Reading a nanobody interface through its substitutions

The starting design is a 116-residue nanobody modelled against the strands, loops and helical surface of a bacterial HicB-like antitoxin domain-containing protein.

Target sequence: MGKTRAYKVIFEPAEEGGYTVYVPSLPGCISEGDTYEEALANVKEAIKGWIEVSEQFGDEIPQSDVIVDVVEISLSDEQTA

Starting design: QVQLVESGGGLVQPGGRLRLSCAASGFTGGIITMQWYRQSPGTERELVAAIAIKRGPQDYGDSVKGRFTISRDNAKTTVYLEMNSLKPEDTATYYCSAFHRGTYYWGRGTQVTVSS

Predicted structure:
Amino acid sequence: MGKTRAYKVIFEPAEEGGYTVYVPSLPGCISEGDTYEEALANVKEAIKGWIEVSEQFGDEIPQSDVIVDVVEISLSDEQTA
Amino acid sequence: QVQLVESGGGLVQPGGRLRLSCAASGFTGGIITMQWYRQSPGTERELVAAIAIKRGPQDYGDSVKGRFTISRDNAKTTVYLEMNSLKPEDTATYYCSAFHRGTYYWGRGTQVTVSS
């Protein structure tokens, strides 16, 4: 049975439309697409290609260790001196 | 036939600057991203910079952040690496790479030597 690997990816909507995507744990692994679905498909292929190149050169493949969280803040205090 | 041709390498003193170019030709359809990697003898290949060709977002290796800049000329399918504040540790063969249709393609490299 094949091995599934998971990588966290970050989508950024582009001003001209579409998305750019980067993979924090894989330096230089970036992609883009005209739609969310296209950008997702492209980044999956980019991750596969990145891993294949790293294996070809005997490099260590990084693990996905990024933590994503949501922090809530209050801005009402900016009026106090 | 697909081809990536690097140029602009050379010998420079510490603190100097160089500009590398990589011209892509023969690719049918779009190149998604292009990258610069570098390698010294006995070391692993290291990412220097990457750029998404259509939209322009960039990524950099930690060792060059703030000193090197990648840019593109989409009319010619050419990317550039502006290298400033060069250090002896930047000495390496610099390789251009392109990601196209699920495959990474590589140029033959250009030598950069930073020595006093």

Numbering is sequential along each chain, without an antibody scheme. The binder's CDR2 loop lies along target E32, with binder K54 and R55 forming salt bridges to an acidic patch. In CDR3, F99 and Y104 rest on the target's helical surface, while framework residues reach target P27, G28, V53 and F57. Every structure and outcome here is computed rather than measured. Each design is compared with the incumbent, the best so far, and all substitutions are in the binder.

Suppose we can afford only designs that improve binding. Does R to T at position 55 with P to H at position 57 qualify? Prediction: it doesn't; binding is flat. Threonine gives up salt bridges to target E16, E32 and D34 but hydrogen-bonds to T20 and E32. Histidine adds contact with target Y22 and I30, which may offset the loss.

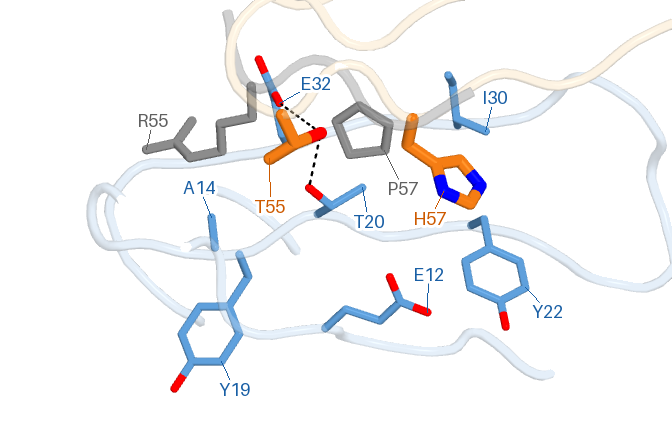
Position 55, R to T, and position 57, P to H, near target T20, Y22 and E32, with old side chains gray, new ones orange and target residues blue. Only one of the repeated predictions is pictured each time, with dashes for its possible hydrogen bonds; the text follows the consensus of the predictions, so the two can differ.

How does A to H at position 52 alter the interaction? Prediction: it is diminished. Alanine sits against target E32, where a ring may not fit, though the new design has no reliable modelled placement to confirm this.

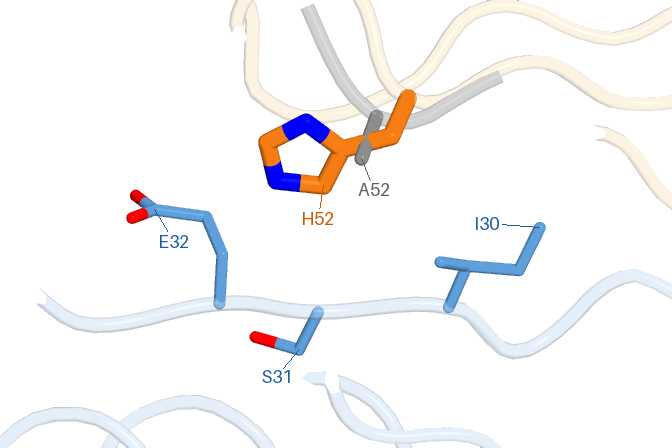
Position 52, A to H, near target I30, S31 and E32.

Does T to S at position 33 bind more tightly than the incumbent? Prediction: no, about as tightly. Threonine leans on target I30; serine, a methyl group smaller, hydrogen-bonds to its backbone, apparently an even trade.

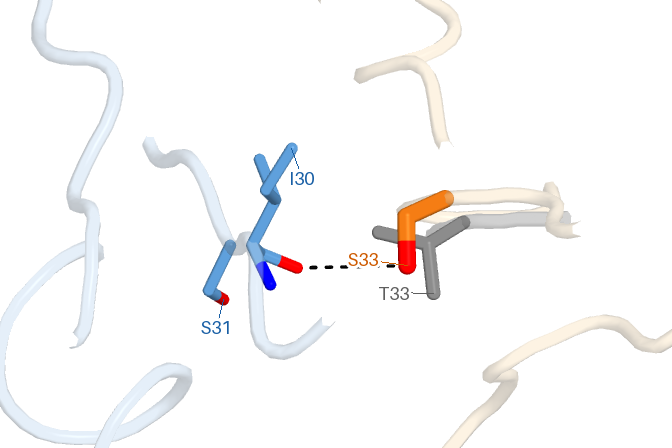
Position 33, T to S, near target I30 and S31.

Does A to Q at position 50 with F to R at position 99 retain, exceed or fall short of the incumbent's binding? Prediction: it falls short. Nonpolar side chains touching target G28, E45 and A46 become long, polar ones. The resulting complex is uncertain, and neither substitution can be blamed alone.

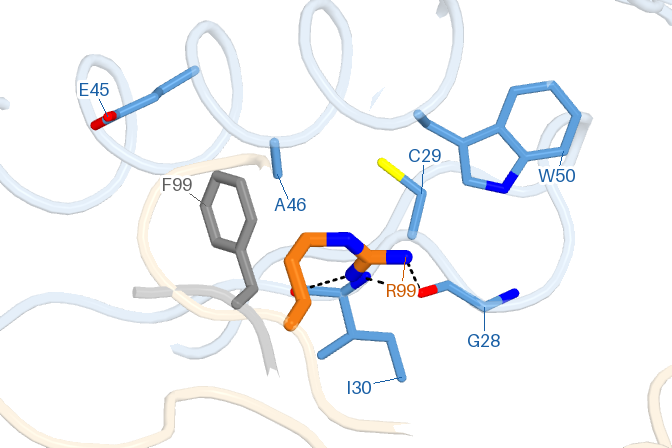
Position 99, F to R, near target E45 and A46.

Is K to V at position 54 with R to G at position 55 affinity-enhancing, affinity-reducing or neutral? Prediction: strongly affinity-reducing. Both positive side chains that pair with target E16, E32 or D34 disappear. Lost charge pairing is a plausible cause, but no dependable structure emerges.

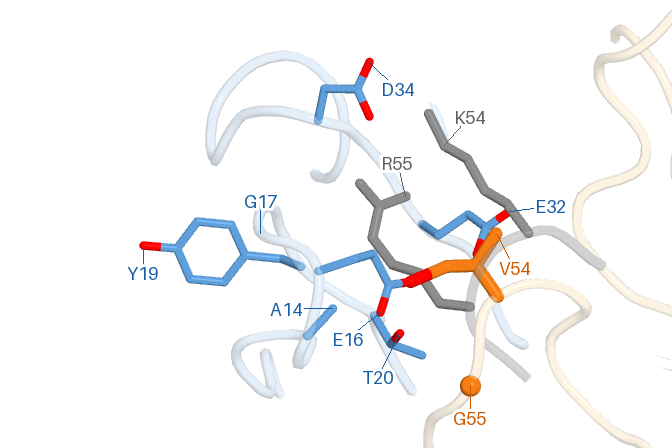
Position 54, K to V, and position 55, R to G, near target E16, E32 and D34.

With A to L at position 50, would binding suffer? Prediction: yes, it would. Alanine lies against target G28. Leucine's shape may fit poorly there, although its contacts cannot be assigned with confidence.

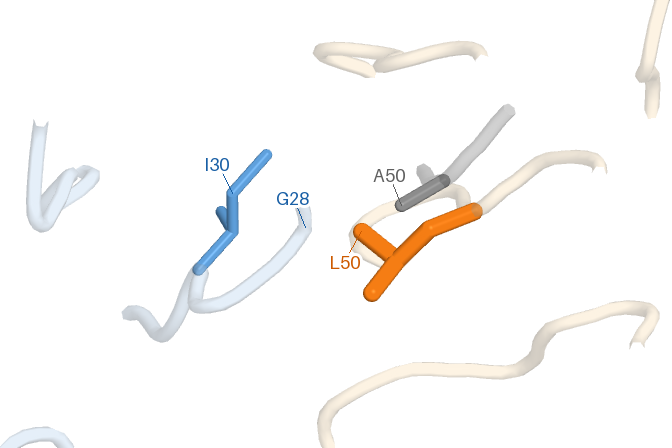
Position 50, A to L, near target G28 and I30.

Does R to M at position 55 with Y to E at position 104 earn a place in our budget? Prediction: it doesn't; binding goes down. Methionine cannot form arginine's salt bridges, and a charge replaces the ring covering target G49 and V53. Either could hurt, and the binder's placement is unresolved.

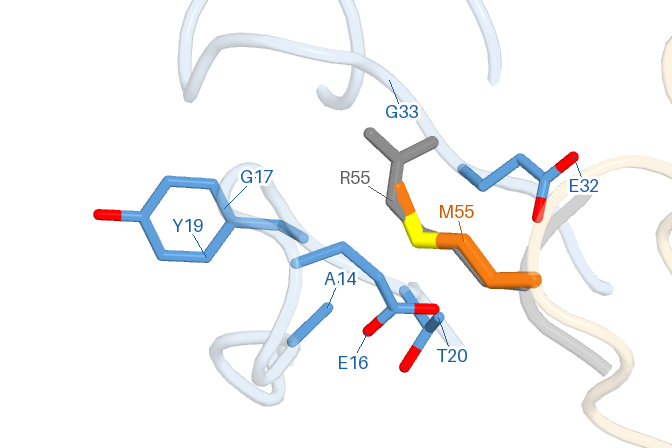
Position 55, R to M, near target E16, T20 and E32.

What does D to Q at position 59 do to the interaction? Prediction: it is enhanced, and this design becomes the incumbent. Glutamine keeps the hydrogen bond to the target's G28 backbone and also reaches I30, while binder Y37 gains a hydrogen bond to the target's P27 backbone. The longer, neutral side chain may seat this design better.

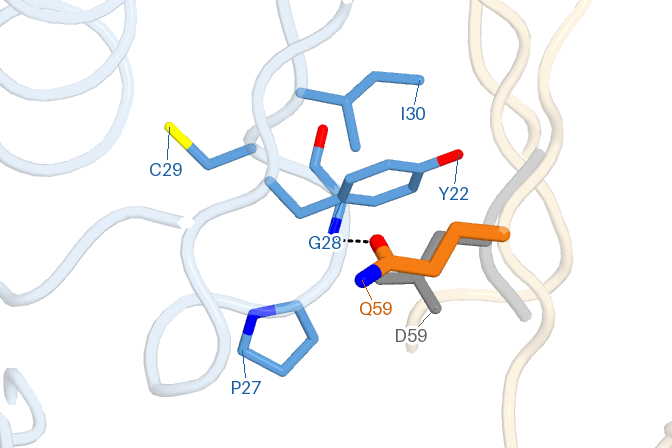
Position 59, D to Q, near target P27, G28 and I30.

Does G to F at position 29 with P to A at position 57 bind more tightly? Prediction: yes, and both substitutions are carried forward. Position 29 makes no lasting target contact before or after, and alanine touches target T20 as proline does. The contacts leave this gain unexplained.

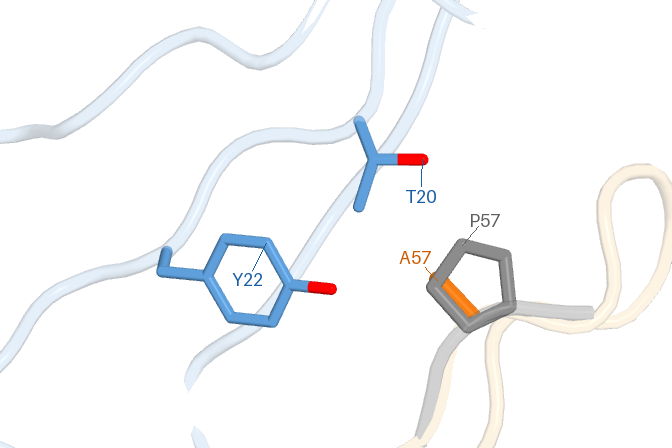
Position 57, P to A, near target T20 and Y22.

Does F to L at position 99 with G to F at position 102 match, exceed or fall short of the incumbent? Prediction: it falls short. Leucine keeps target A46 but loses E45, which the new phenylalanine now covers where glycine only grazes it. Relocating the ring seems a poor exchange, though either substitution could be responsible.

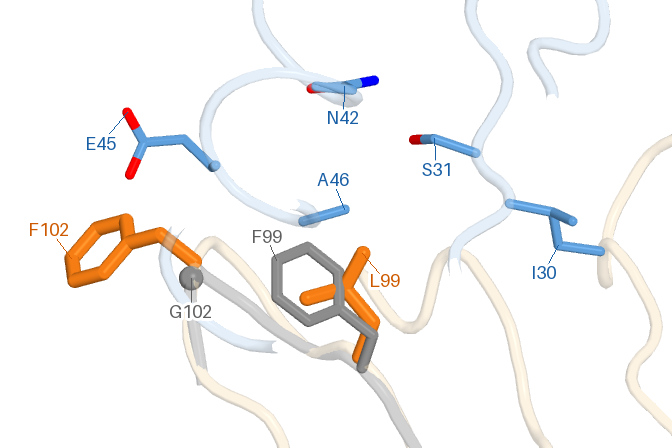
Position 99, F to L, and position 102, G to F, near target E45 and A46.

How should we classify F to E at position 99? Prediction: affinity-enhancing, giving a new incumbent. Glutamate gives up the ring's packing against target E45 and A46, only brushing the latter, but binder R101 now forms a salt bridge with target E45. The benefit may be indirect, with glutamate helping to position that arginine.

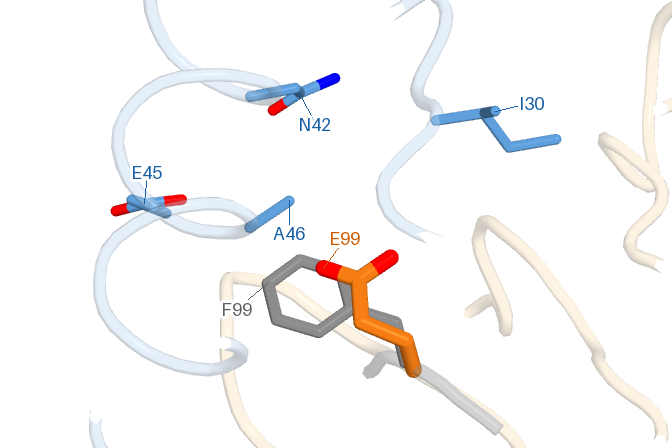
Position 99, F to E, near target E45 and A46.

Would binding suffer from the reversal, Q to D at position 59? Prediction: no, it would hold steady. Aspartate loses target I30 but keeps the hydrogen bond to the G28 backbone. Glutamine's earlier advantage thus seems to depend on the surrounding sequence; it stays in the incumbent.

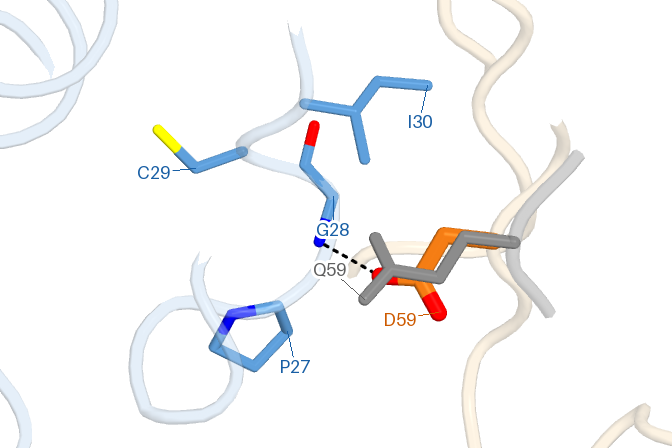
Position 59, Q to D, near target G28 and I30.

Does I to M at position 32 with E to K at position 99 qualify as an improvement? Prediction: it doesn't; binding goes down. Methionine meets target N42 more fully than isoleucine, and lysine pairs with target E45, but binder R101 loses that partner. The two positive side chains may compete, though methionine's effect is not isolated.

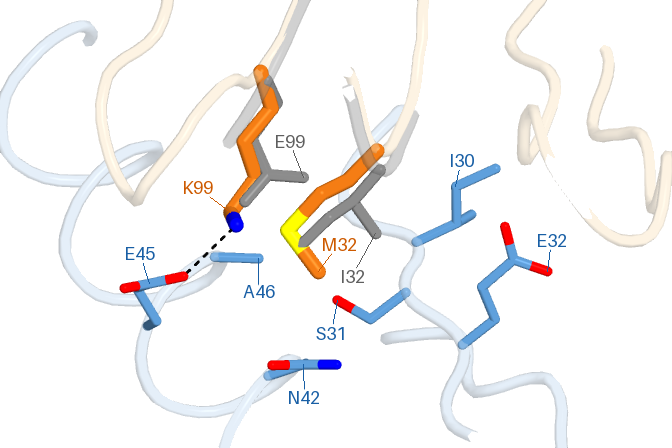
Position 32, I to M, and position 99, E to K, near target N42 and E45.

How does R to N at position 55 with A to V at position 57 change the interaction? Prediction: it is diminished. Asparagine hydrogen-bonds to target T20 and E32, and valine adds contact with Y22. These apparently fail to make up for the salt bridges lost at binder positions 55 and 101.

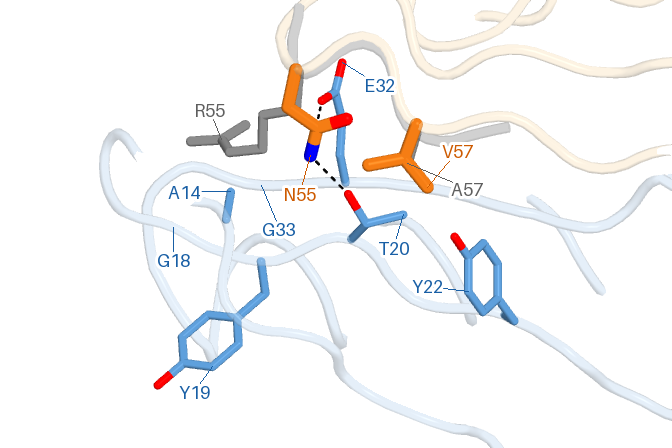
Position 55, R to N, and position 57, A to V, near target T20, Y22 and E32.

Does A to I at position 50 tighten binding? Prediction: no, it stays about the same. Isoleucine keeps target I30 and adds G28, while binder L47 loses target P27 and binder R101 loses its salt bridge. Extra bulk is tolerable here, so leucine's earlier result may reflect its branching or a different incumbent.

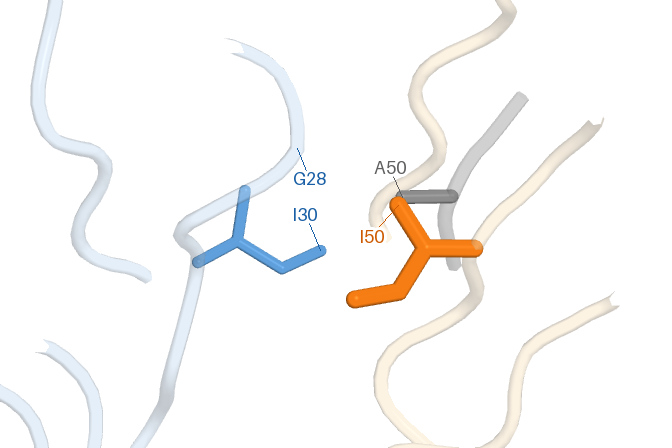
Position 50, A to I, near target G28 and I30.

Does R to Y at position 55 retain, exceed or fall short of the incumbent's binding? Prediction: it retains it, and arginine stays. Tyrosine covers the same target residues, A14, E16, G18, T20 and E32, and hydrogen-bonds to D34. Broad packing with a polar tip can apparently stand in for salt bridges.

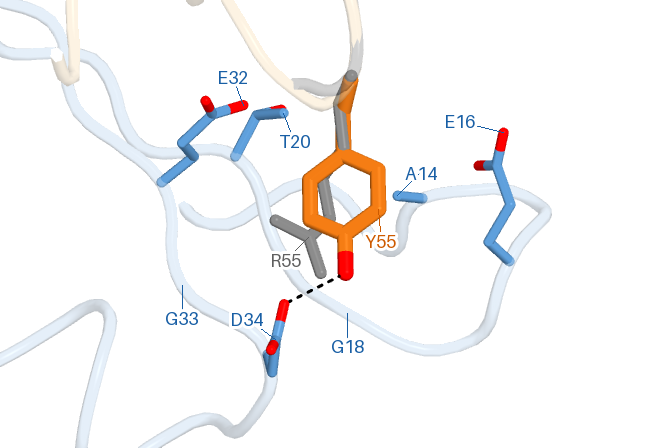
Position 55, R to Y, near target A14, T20, E32 and D34.

Is I to Y at position 53 affinity-enhancing, affinity-reducing or neutral? Prediction: affinity-reducing. Both residues hydrogen-bond to target E32 through their backbone. Binder R55 loses contact with target T20, hinting at a disturbed loop, but the contacts explain little more.

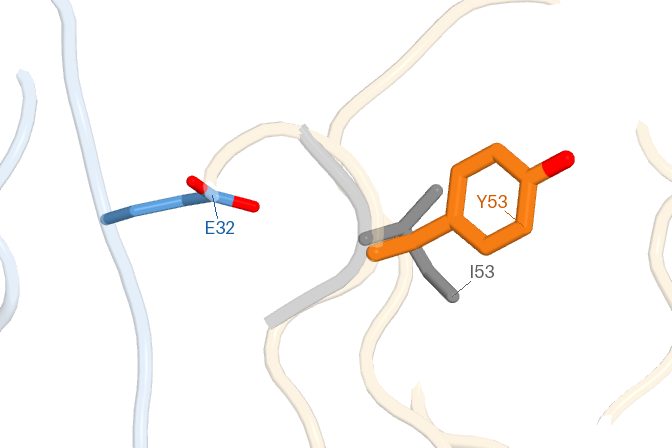
Position 53, I to Y, near target E32.

With Y to M at position 104, would binding suffer? Prediction: yes, it would. Methionine still touches target G49 and V53 but loses W50 and the hydrogen bond to the A46 backbone; binder R101 also leaves target E45. Tyrosine's flat ring and hydroxyl probably suit this helix better than a flexible chain.

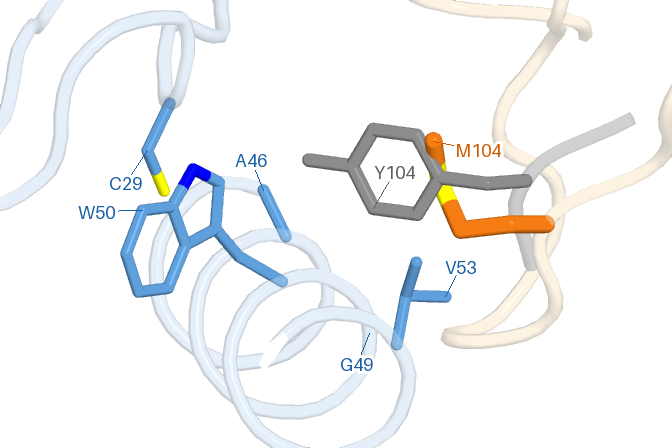
Position 104, Y to M, near target A46, G49, W50 and V53.

Would E to N at position 99 merit our budget? Prediction: it wouldn't; binding goes down. Both side chains merely skim target A46, but with neutral asparagine, binder R101 no longer pairs with target E45. This supports an indirect role for glutamate's charge.

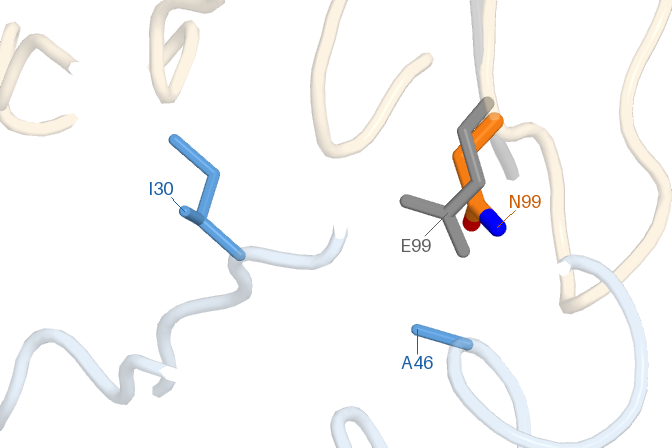
Position 99, E to N, near target I30 and A46.

The best design overall carries G to F at position 29, P to A at position 57, D to Q at position 59 and F to E at position 99. It is predicted to bind far better than the start, with a confidently modelled interface.

Final design: QVQLVESGGGLVQPGGRLRLSCAASGFTFGIITMQWYRQSPGTERELVAAIAIKRGAQQYGDSVKGRFTISRDNAKTTVYLEMNSLKPEDTATYYCSAEHRGTYYWGRGTQVTVSS

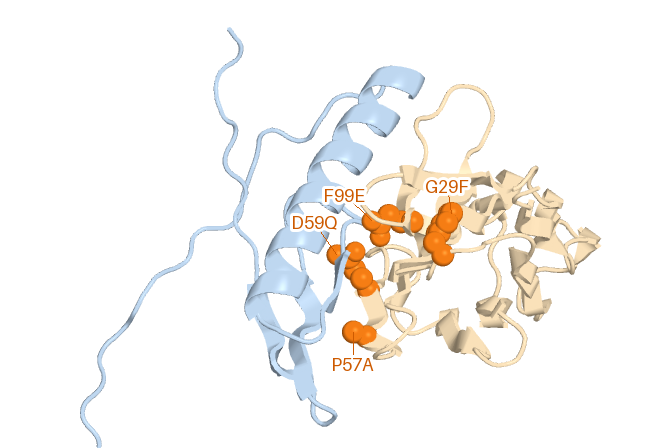
The final complex, with the target pale blue, the binder pale orange and side chains that differ from the start as orange spheres.

What does this target want from a binder? Along its acidic strand, the predictions favor backbone hydrogen bonds from binder positions 53 to 55 to target E32, with binder K54 facing target D34. Position 55 accepts arginine or tyrosine, both broad contacts with polar tips, and also threonine when paired with histidine at 57. Alanine suits position 52, alanine or isoleucine suits 50, and 59 does well with a hydrogen bond to the target's G28 backbone, glutamine being at least as good as aspartate. Binder F29 and A57 are supported only as a pair.

On the helix, the predictions favor binder Y104 over target G49, W50 and V53, and glutamate at position 99, probably in support of binder R101 reaching target E45. They argue against histidine at 52, leucine at 50, tyrosine at 53, asparagine at 99, methionine at 104, and replacing both positive residues at 54 and 55 with valine and glycine.